The target was a carboxymuconolactone decarboxylase-like domain-containing protein.

Target sequence: MTARLDYAAQSPELFKKLGVYSHAAHTASIEGAIIDLVNIRASQLNGCGFCLDMHVKEATLRGERPLRLHHLAAWRESTLFSPRERACLAWTEVLTQLPAQGVPDELYARVRGPLSDQEMVDLTHAVMAINAWNRANVAFRTTPGTLDTAFGLDKAGLA

Starting minibinder: HDEDEEIKEILKEMLEELEEYAEDADNDDEDKEDAEELMYFLQIFLQSIESGDESSAGRAWFYLQFFLDHSDDFDDALKELMERLRRLR

Predicted complex (target, then binder):
């Protein structure tokens, strides 16, 4: 599979702004371990190999349990995720595969239970940010692992 | 330890240069915004080194290099400081 355009090089100002937005969204009120799960789950659903590779390595560096990552694609059947984590994963899925009729009220109410008003909004931004990255990297076929050295991800010991 | 302290000193010097750049009345709003965004990732990188957060450090390092490599607005002093960081990191 051959990479397409280097979208960061073609529009560095837009890439920079997305980077600032994304970092802010992913370091707001939702804890980093859950942000890892959000990023990985969205990347699985969007088929983004670059983002999936990166975020599994980041979760590993944070000390994430490998079995939780293996369960993530089937998180509804897993006993390894807290109610808070399950709410965040459900929200990630519905916003990543947004239904034509929008978000059902029952689902919204279920997600609202474990989250404060601010956390709900911040989680929404976190999901939007990873979806933006997923779309760019799928569209331009960014090769997984090519930024490992630049991001210090070789330290995860997974390659 | 000596490398970590030298890295921190270089980062603080870069922040001072960027702060002066952002306050310079001759620079337009876009140049000031570029400086502020670079300072944002410099501060994250410094904080990440101080706390030992390797994931945040790597991400901030990538953006620092990317921004400086794709900008002609910043002077040679900032570029030299970045080269010193590359040799230490």
């Amino acid at each position: 599979m051959t990479a397409r355009l280097d979208y960061a090089a073609q529009s560095p100002e837009l890439f920079k702004k997305l980077g600032v937005y994304s970092h802010a969204a992913h370091t707001a009120s939702i804890e980093g371990a859950i942000i890892d799960l959000v990023n990985i789950r969205a990347s699985q659903l969007n088929g983004c190999g670059f983002c999936l590779d990166m975020h599994v390595k980041e979760a590993t560096l944070r000390g994430e349990r490998p079995l939780r990552l293996h369960h993530l694609a089937a998180w509804r059947e897993s006993t390894l995720f807290s109610p808070r984590e399950r709410a965040c994963l459900a929200w990630t899925e519905v916003l990543t595969q947004l239904p034509a009729q929008g978000v059902p009220d029952e689902l919204y109410a279920r997600v609202r239970g474990p989250l404060s008003d601010q956390e709900m909004v911040d989680l929404t931004h976190a999901v939007m940010a990873i979806n933006a990255w997923n779309r760019a990297n799928v569209a331009f076929r960014t090769t997984p692992g090519t930024l490992d050295t630049a991001f210090g991800l070789d330290k995860a010991g997974l390659a | 330890h000596d490398e970590d302290e030298e890295i921190k000193e270089i980062l603080k010097e870069m922040l001072e240069e960027l702060e002066e750049y952002a306050e310079d009345a001759d620079n337009d709003d876009e140049d000031k915004e570029d400086a502020e965004e670079l300072m944002y990732f410099l501060q994250i990188f410094l904080q990440s080194i101080e706390s030992g957060d390797e994931s945040s450090a790597g991400r901030a390092w990538f953006y620092l290099q990317f921004f400086l490599d794709h900008s002609d607005d910043f002077d040679d002093a900032l570029k030299e400081l970045m080269e010193r960081l590359r040799r230490l990191r």

All structures and outcomes were computed rather than measured, with changes in binding reflecting how a structure prediction model rated each variant's interface.

The first variant, with tyrosine in place of the binder's Phe41 and isoleucine in place of its Tyr63, ranked far worse than the starting design. Phe41, on helix 2, had lain against target Gly19, Val20 and His23, and Tyr63, on helix 3, against target Phe15 and Gly19. The model could not place the variant reliably, so its contacts offered no explanation. The starting design remained the current lead.

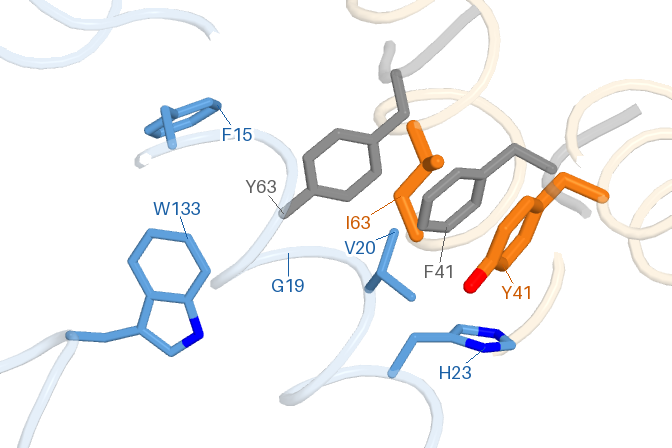
Tyrosine in place of Phe41 and isoleucine in place of Tyr63 (old side chains gray, new orange), near target Phe15, Gly19, Val20 and His23 (blue). Dashes in these pictures mark polar contacts in a single prediction; a bond that most other predictions lack is treated as absent in the text.

Phenylalanine in place of Tyr40, with isoleucine in place of Leu64, left predicted affinity about the same, and neither was kept. On helix 2, Phe40 covered target Val20 and His23 as tyrosine had, suggesting that the hydroxyl was dispensable. Position 64, on helix 3, made no stable target contact with either side chain.

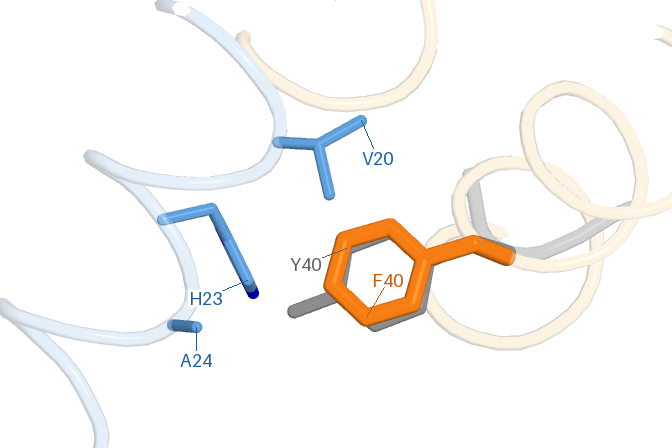
Phenylalanine in place of Tyr40, near target Val20, His23 and Ala24.

A variant with glycine in place of both Asp34 and Phe66, and aspartate in place of Glu54, was far less likely to bind, by the model. Asp34 and Glu54 had formed salt bridges with target Lys16 and Lys155, respectively, while Phe66 had rested on target Ala8, Pro12 and Phe15. No dependable binding mode emerged. Glycine removed a large nonpolar surface and may also have destabilized helices 2 and 3.

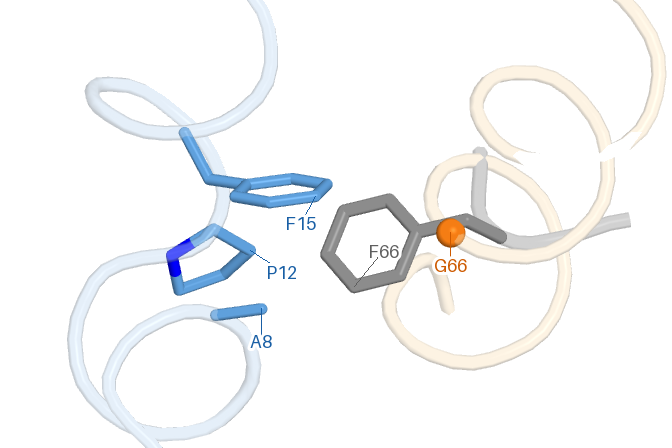
Glycine in place of Phe66, near target Ala8, Pro12 and Phe15.

Glutamate in place of both Phe62 and Phe66 was predicted to diminish binding sharply. These helix 3 rings had together covered target Ala8, Pro12, Phe15, Leu147 and Phe151. The variant's placement was uncertain, but burying two carboxylates against such a nonpolar surface would probably be costly.

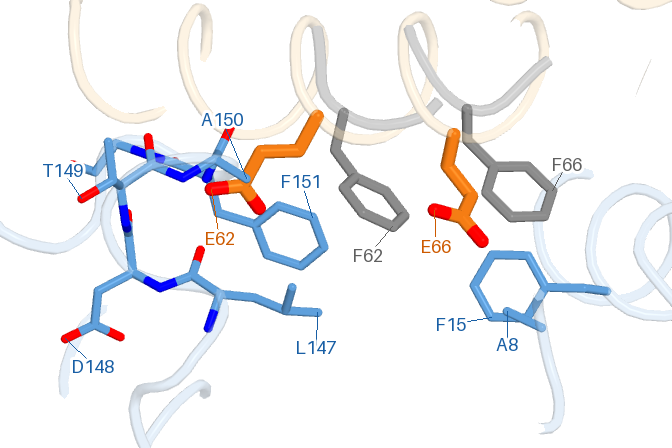
Glutamate in place of Phe62 and Phe66, overlaid on the earlier design's pose near target Ala8, Phe15, Leu147 and Phe151.

With glutamine in place of Tyr40 and aspartate in place of Phe67, the ranking hardly moved, and the current lead stood. Gln40 retained target Val20 but lost His23. Asp67 lay against target Lys16, as phenylalanine had, and added a salt bridge to it. That bridge, and another from binder Asp53 to target Arg62, may have offset the loss of bridges to target Lys17.

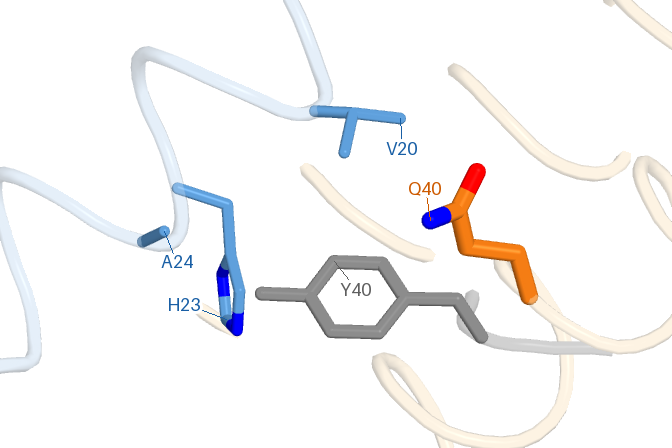
Glutamine in place of Tyr40, near target Val20, His23 and Ala24.

Isoleucine in place of Ser55 and lysine in place of Arg59 were together predicted to boost binding, and this variant became the current lead. On helix 3, Ser55 had only grazed target Glu58, whereas Ile55 nestled against target Glu58, Leu61 and Arg62. Lys59 preserved arginine's salt bridge to target Glu58 and also met target His23 and Phe151. Added packing at either position could explain the gain.

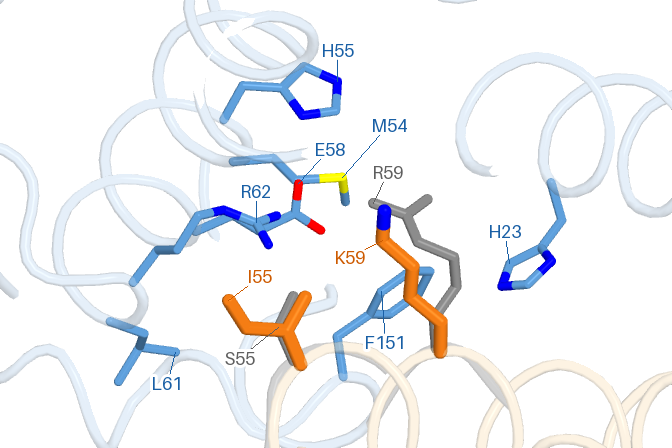
Isoleucine in place of Ser55 and lysine in place of Arg59, near target His23, Glu58, Leu61, Arg62 and Phe151.

Predicted affinity was lower with alanine in place of Glu33 and arginine in place of Tyr63. Ala33 gave up helix 2's salt bridge from that position to target Lys17. Arg63 lost the ring's packing on target Phe15 and merely brushed Gly19 and His23, so a flexible, charged side chain may have suited this patch poorly.

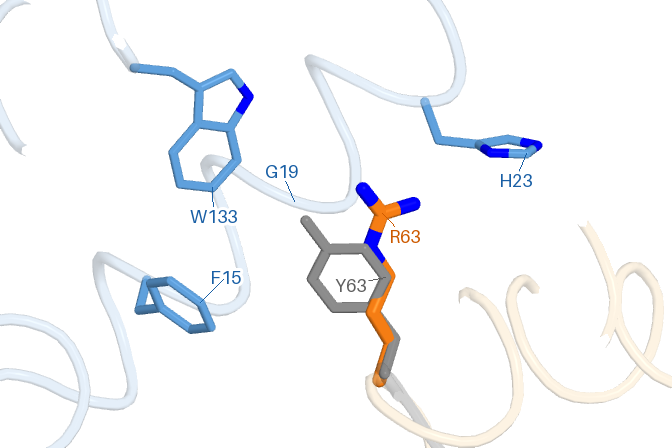
Arginine in place of Tyr63, near target Phe15, Gly19 and His23.

A variant carrying glutamine in place of Glu19, threonine in place of Asn27 and leucine in place of Ile44 ranked worse. Binder positions 19 (helix 1) and 27 (a loop) had no lasting target contact before or after, and Leu44 met target His23 as isoleucine had. Packing on target Gly19 and Val20 thinned elsewhere, but the substituted residues' own contacts did not explain the decline.

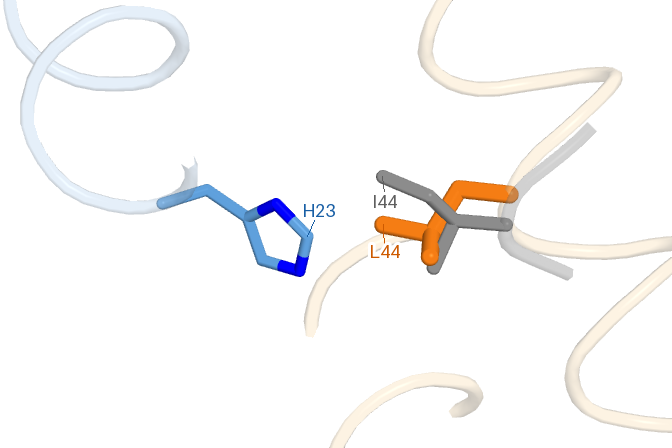
Leucine in place of Ile44, beside target His23.

Aspartate in place of Glu37, combined with glutamine in place of Phe62, gave much lower predicted affinity. Asp37 preserved the salt bridge to target Lys17 and the contact with Val20. Phe62 had spanned target Phe15, Leu147, Ala150 and Phe151, of which Gln62 reached only Phe151. Uncovering this hydrophobic cluster seemed the likelier cause, although the substitutions were not separated.

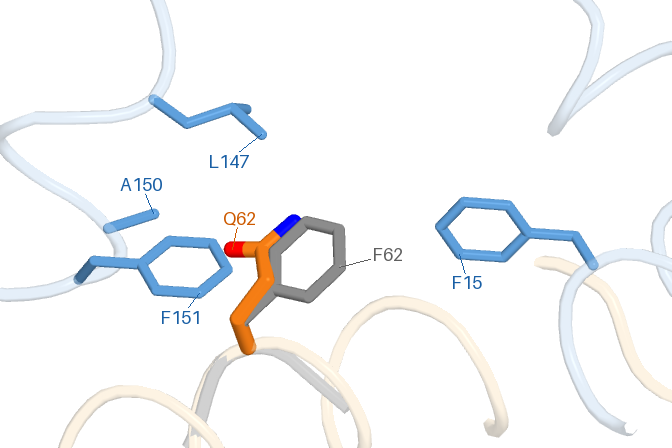
Glutamine in place of Phe62, near target Phe15, Leu147, Ala150 and Phe151.

By the model, binding was far less likely with glutamine in place of Glu33, threonine in place of Tyr40 and methionine in place of Phe41. Gln33 lost the bridge to target Lys17. In the current lead, Tyr40 had covered target Val20 and His23 and hydrogen-bonded to His23 and the Ala24 backbone, but Thr40 scarcely reached Val20. Met41 held target Val20 and His23 while losing Gly19. These losses along helix 2 probably added up.

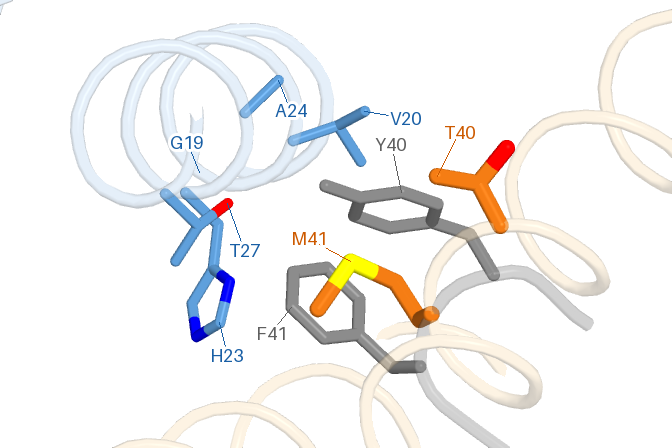
Threonine in place of Tyr40 and methionine in place of Phe41, near target Gly19, Val20, His23 and Ala24.

Serine in place of both Asp34 and Phe41 ranked far worse. Ser34 escaped the like charge of target Glu13 but forfeited the bridge to Lys16. Where Phe41 had covered target Gly19, Val20 and His23, Ser41 only skimmed Val20. Glycine leaves a hollow on a helix surface, which a large ring presumably filled better than a small polar group.

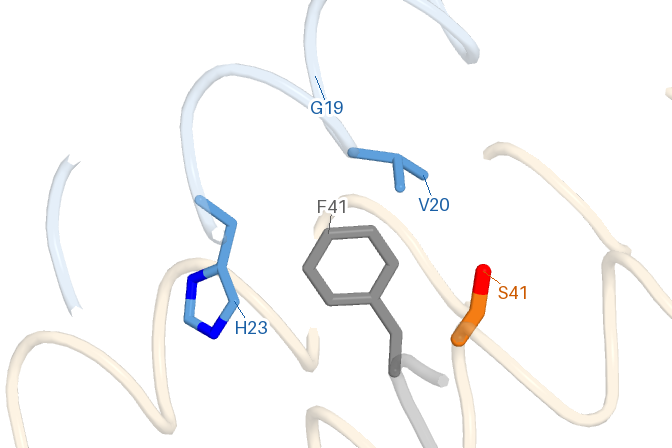
Serine in place of Phe41, near target Gly19, Val20 and His23.

Isoleucine in place of Tyr63, with tyrosine in place of Phe66, was predicted to diminish binding. Ile63 kept target Phe15 but traded Gly19 for Lys16. Tyr66 left target Pro12, Phe15 and Lys16 to lie on Asp6, Ala8 and Ala9, hydrogen-bonding to Asp6. The new contacts apparently did not repay the displaced packing.

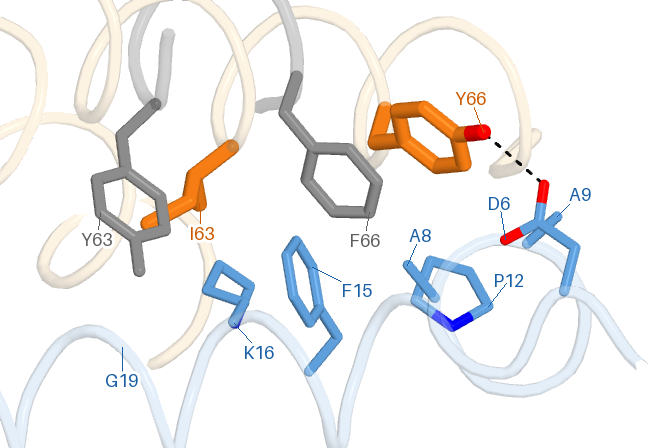
Isoleucine in place of Tyr63 and tyrosine in place of Phe66, near target Asp6, Pro12, Phe15 and Gly19.

Predicted affinity was higher with phenylalanine in place of Tyr40, alanine in place of Gly58 and tryptophan in place of Phe62, and all three entered the current lead. Phe40 lost tyrosine's hydrogen bonds but lay against target Val20, His23 and Ala24. Binder Ala58 settled on target Phe151, which glycine had hardly reached, and Trp62 covered target Phe15, Leu147 and Phe151, though no longer Ala150. Binder Ser71 also gained a hydrogen bond to target Lys16. The broader ring, the helix-favoring alanine or both may have improved the fit of helix 3.

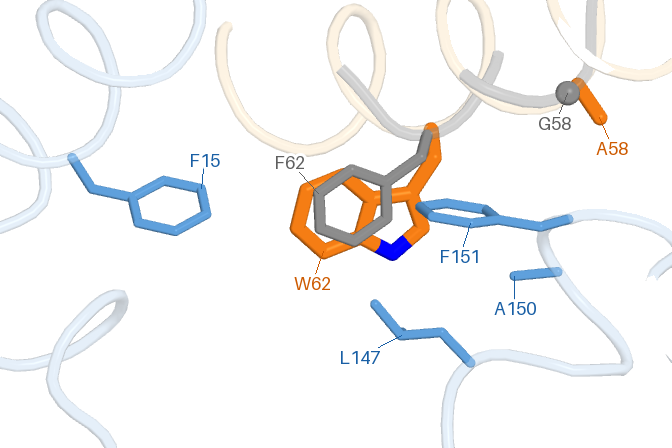
Alanine in place of Gly58 and tryptophan in place of Phe62, near target Phe15, Leu147, Ala150 and Phe151.

A variant with tryptophan in place of Tyr63 and isoleucine in place of Leu64 ranked better and became the current lead. Trp63 retained target Phe15 and Gly19 and extended to Trp133, while position 64 still lacked a stable target contact. The added aromatic contact was a plausible cause, though tryptophan was not tested alone.

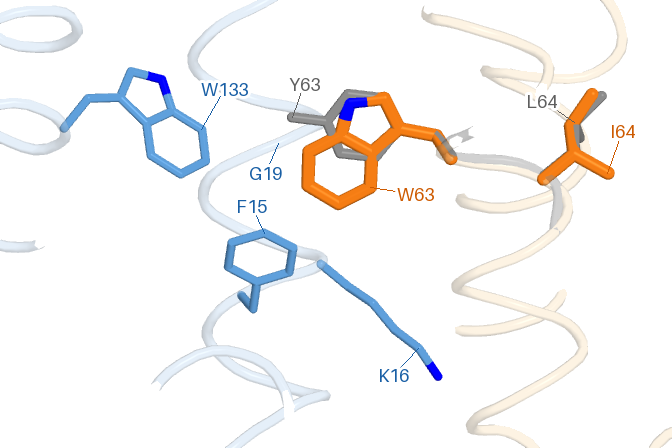
Tryptophan in place of Tyr63 and isoleucine in place of Leu64, with target Phe15, Gly19 and Trp133.

Tyrosine in place of Glu33, asparagine in place of Asp34 and alanine in place of Glu37 made binding less likely, by the model. The three acids had bridged to target Lys16 and Lys17. Tyr33 leaned on target Lys17, but Asn34 and Ala37 made only glancing contacts. A new bridge from binder Glu30 to target Lys17 apparently could not make up for the lost charge pairing.

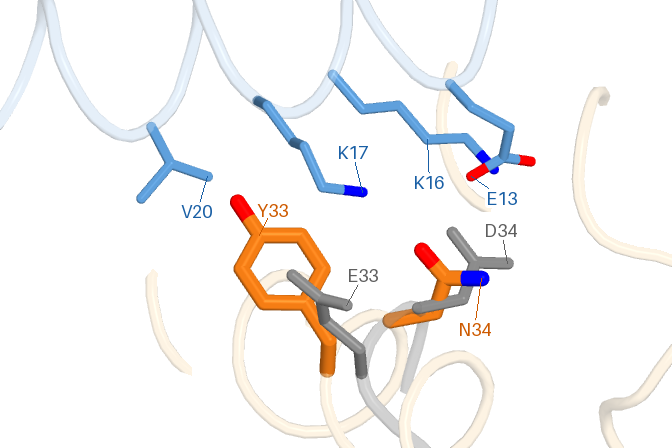
Tyrosine in place of Glu33 and asparagine in place of Asp34, near target Glu13, Lys16 and Lys17.

With tyrosine in place of Asp34, valine in place of Ile55 and phenylalanine in place of Ala58, predicted affinity was lower. Tyr34 touched target Lys16 without a salt bridge, and binder Ser71 lost its hydrogen bond to that lysine. Val55 added target Glu58 and Arg62 to Leu61, and Phe58 reached beyond target Phe151 to Gly152 and Lys155. The lost polar interactions may have outweighed this wider packing.

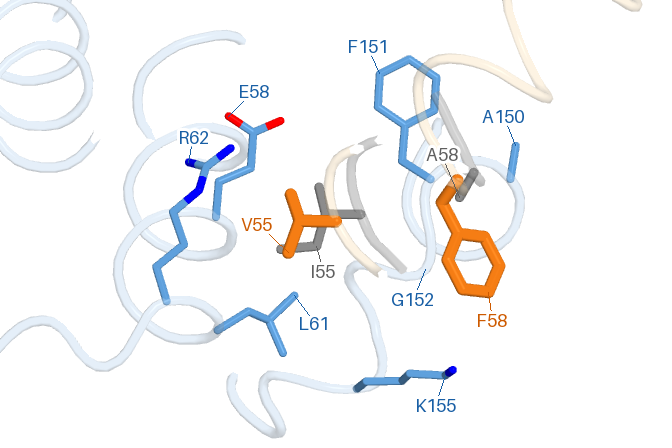
Valine in place of Ile55 and phenylalanine in place of Ala58, near target Glu58, Leu61, Arg62, Phe151 and Lys155.

The best design overall carried Phe40, Ile55, Ala58, Lys59, Trp62, Trp63 and Ile64. It ranked far better than the start, and its interface was predicted with confidence.

Final sequence: HDEDEEIKEILKEMLEELEEYAEDADNDDEDKEDAEELMFFLQIFLQSIESGDEISAAKAWWWIQFFLDHSDDFDDALKELMERLRRLR

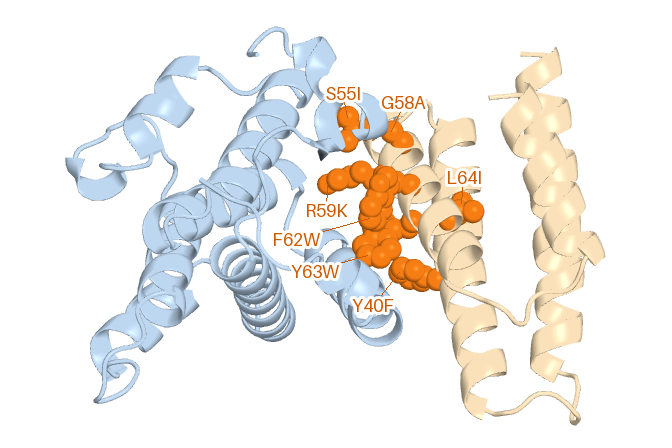
The final complex, with the target pale blue, the binder pale orange and side chains that differ from the start as orange spheres.

The predictions favored large aromatic side chains on binder helix 3: Trp62 against target Phe15, Leu147 and Phe151, Trp63 against target Phe15, Gly19 and Trp133, and Phe66 against target Ala8, Pro12 and Phe15. On helix 2, they favored Phe41 over target Gly19, Val20 and His23, flanked by Ile44 and a more tolerant position 40. Nonpolar Ile55 and small Ala58 extended the packing to target Leu61 and Phe151.

Around this core, the model preferred complementary charges, with acids at binder positions 33, 34 and 37 facing target Lys16 and Lys17, Glu54 facing target Lys155, and Lys59 facing target Glu58. Although every variant combined substitutions, the predictions argued against neutralizing the helix 2 acids, against tyrosine at binder position 41 or 66, and above all against nonaromatic residues at binder positions 41, 62, 63 and 66.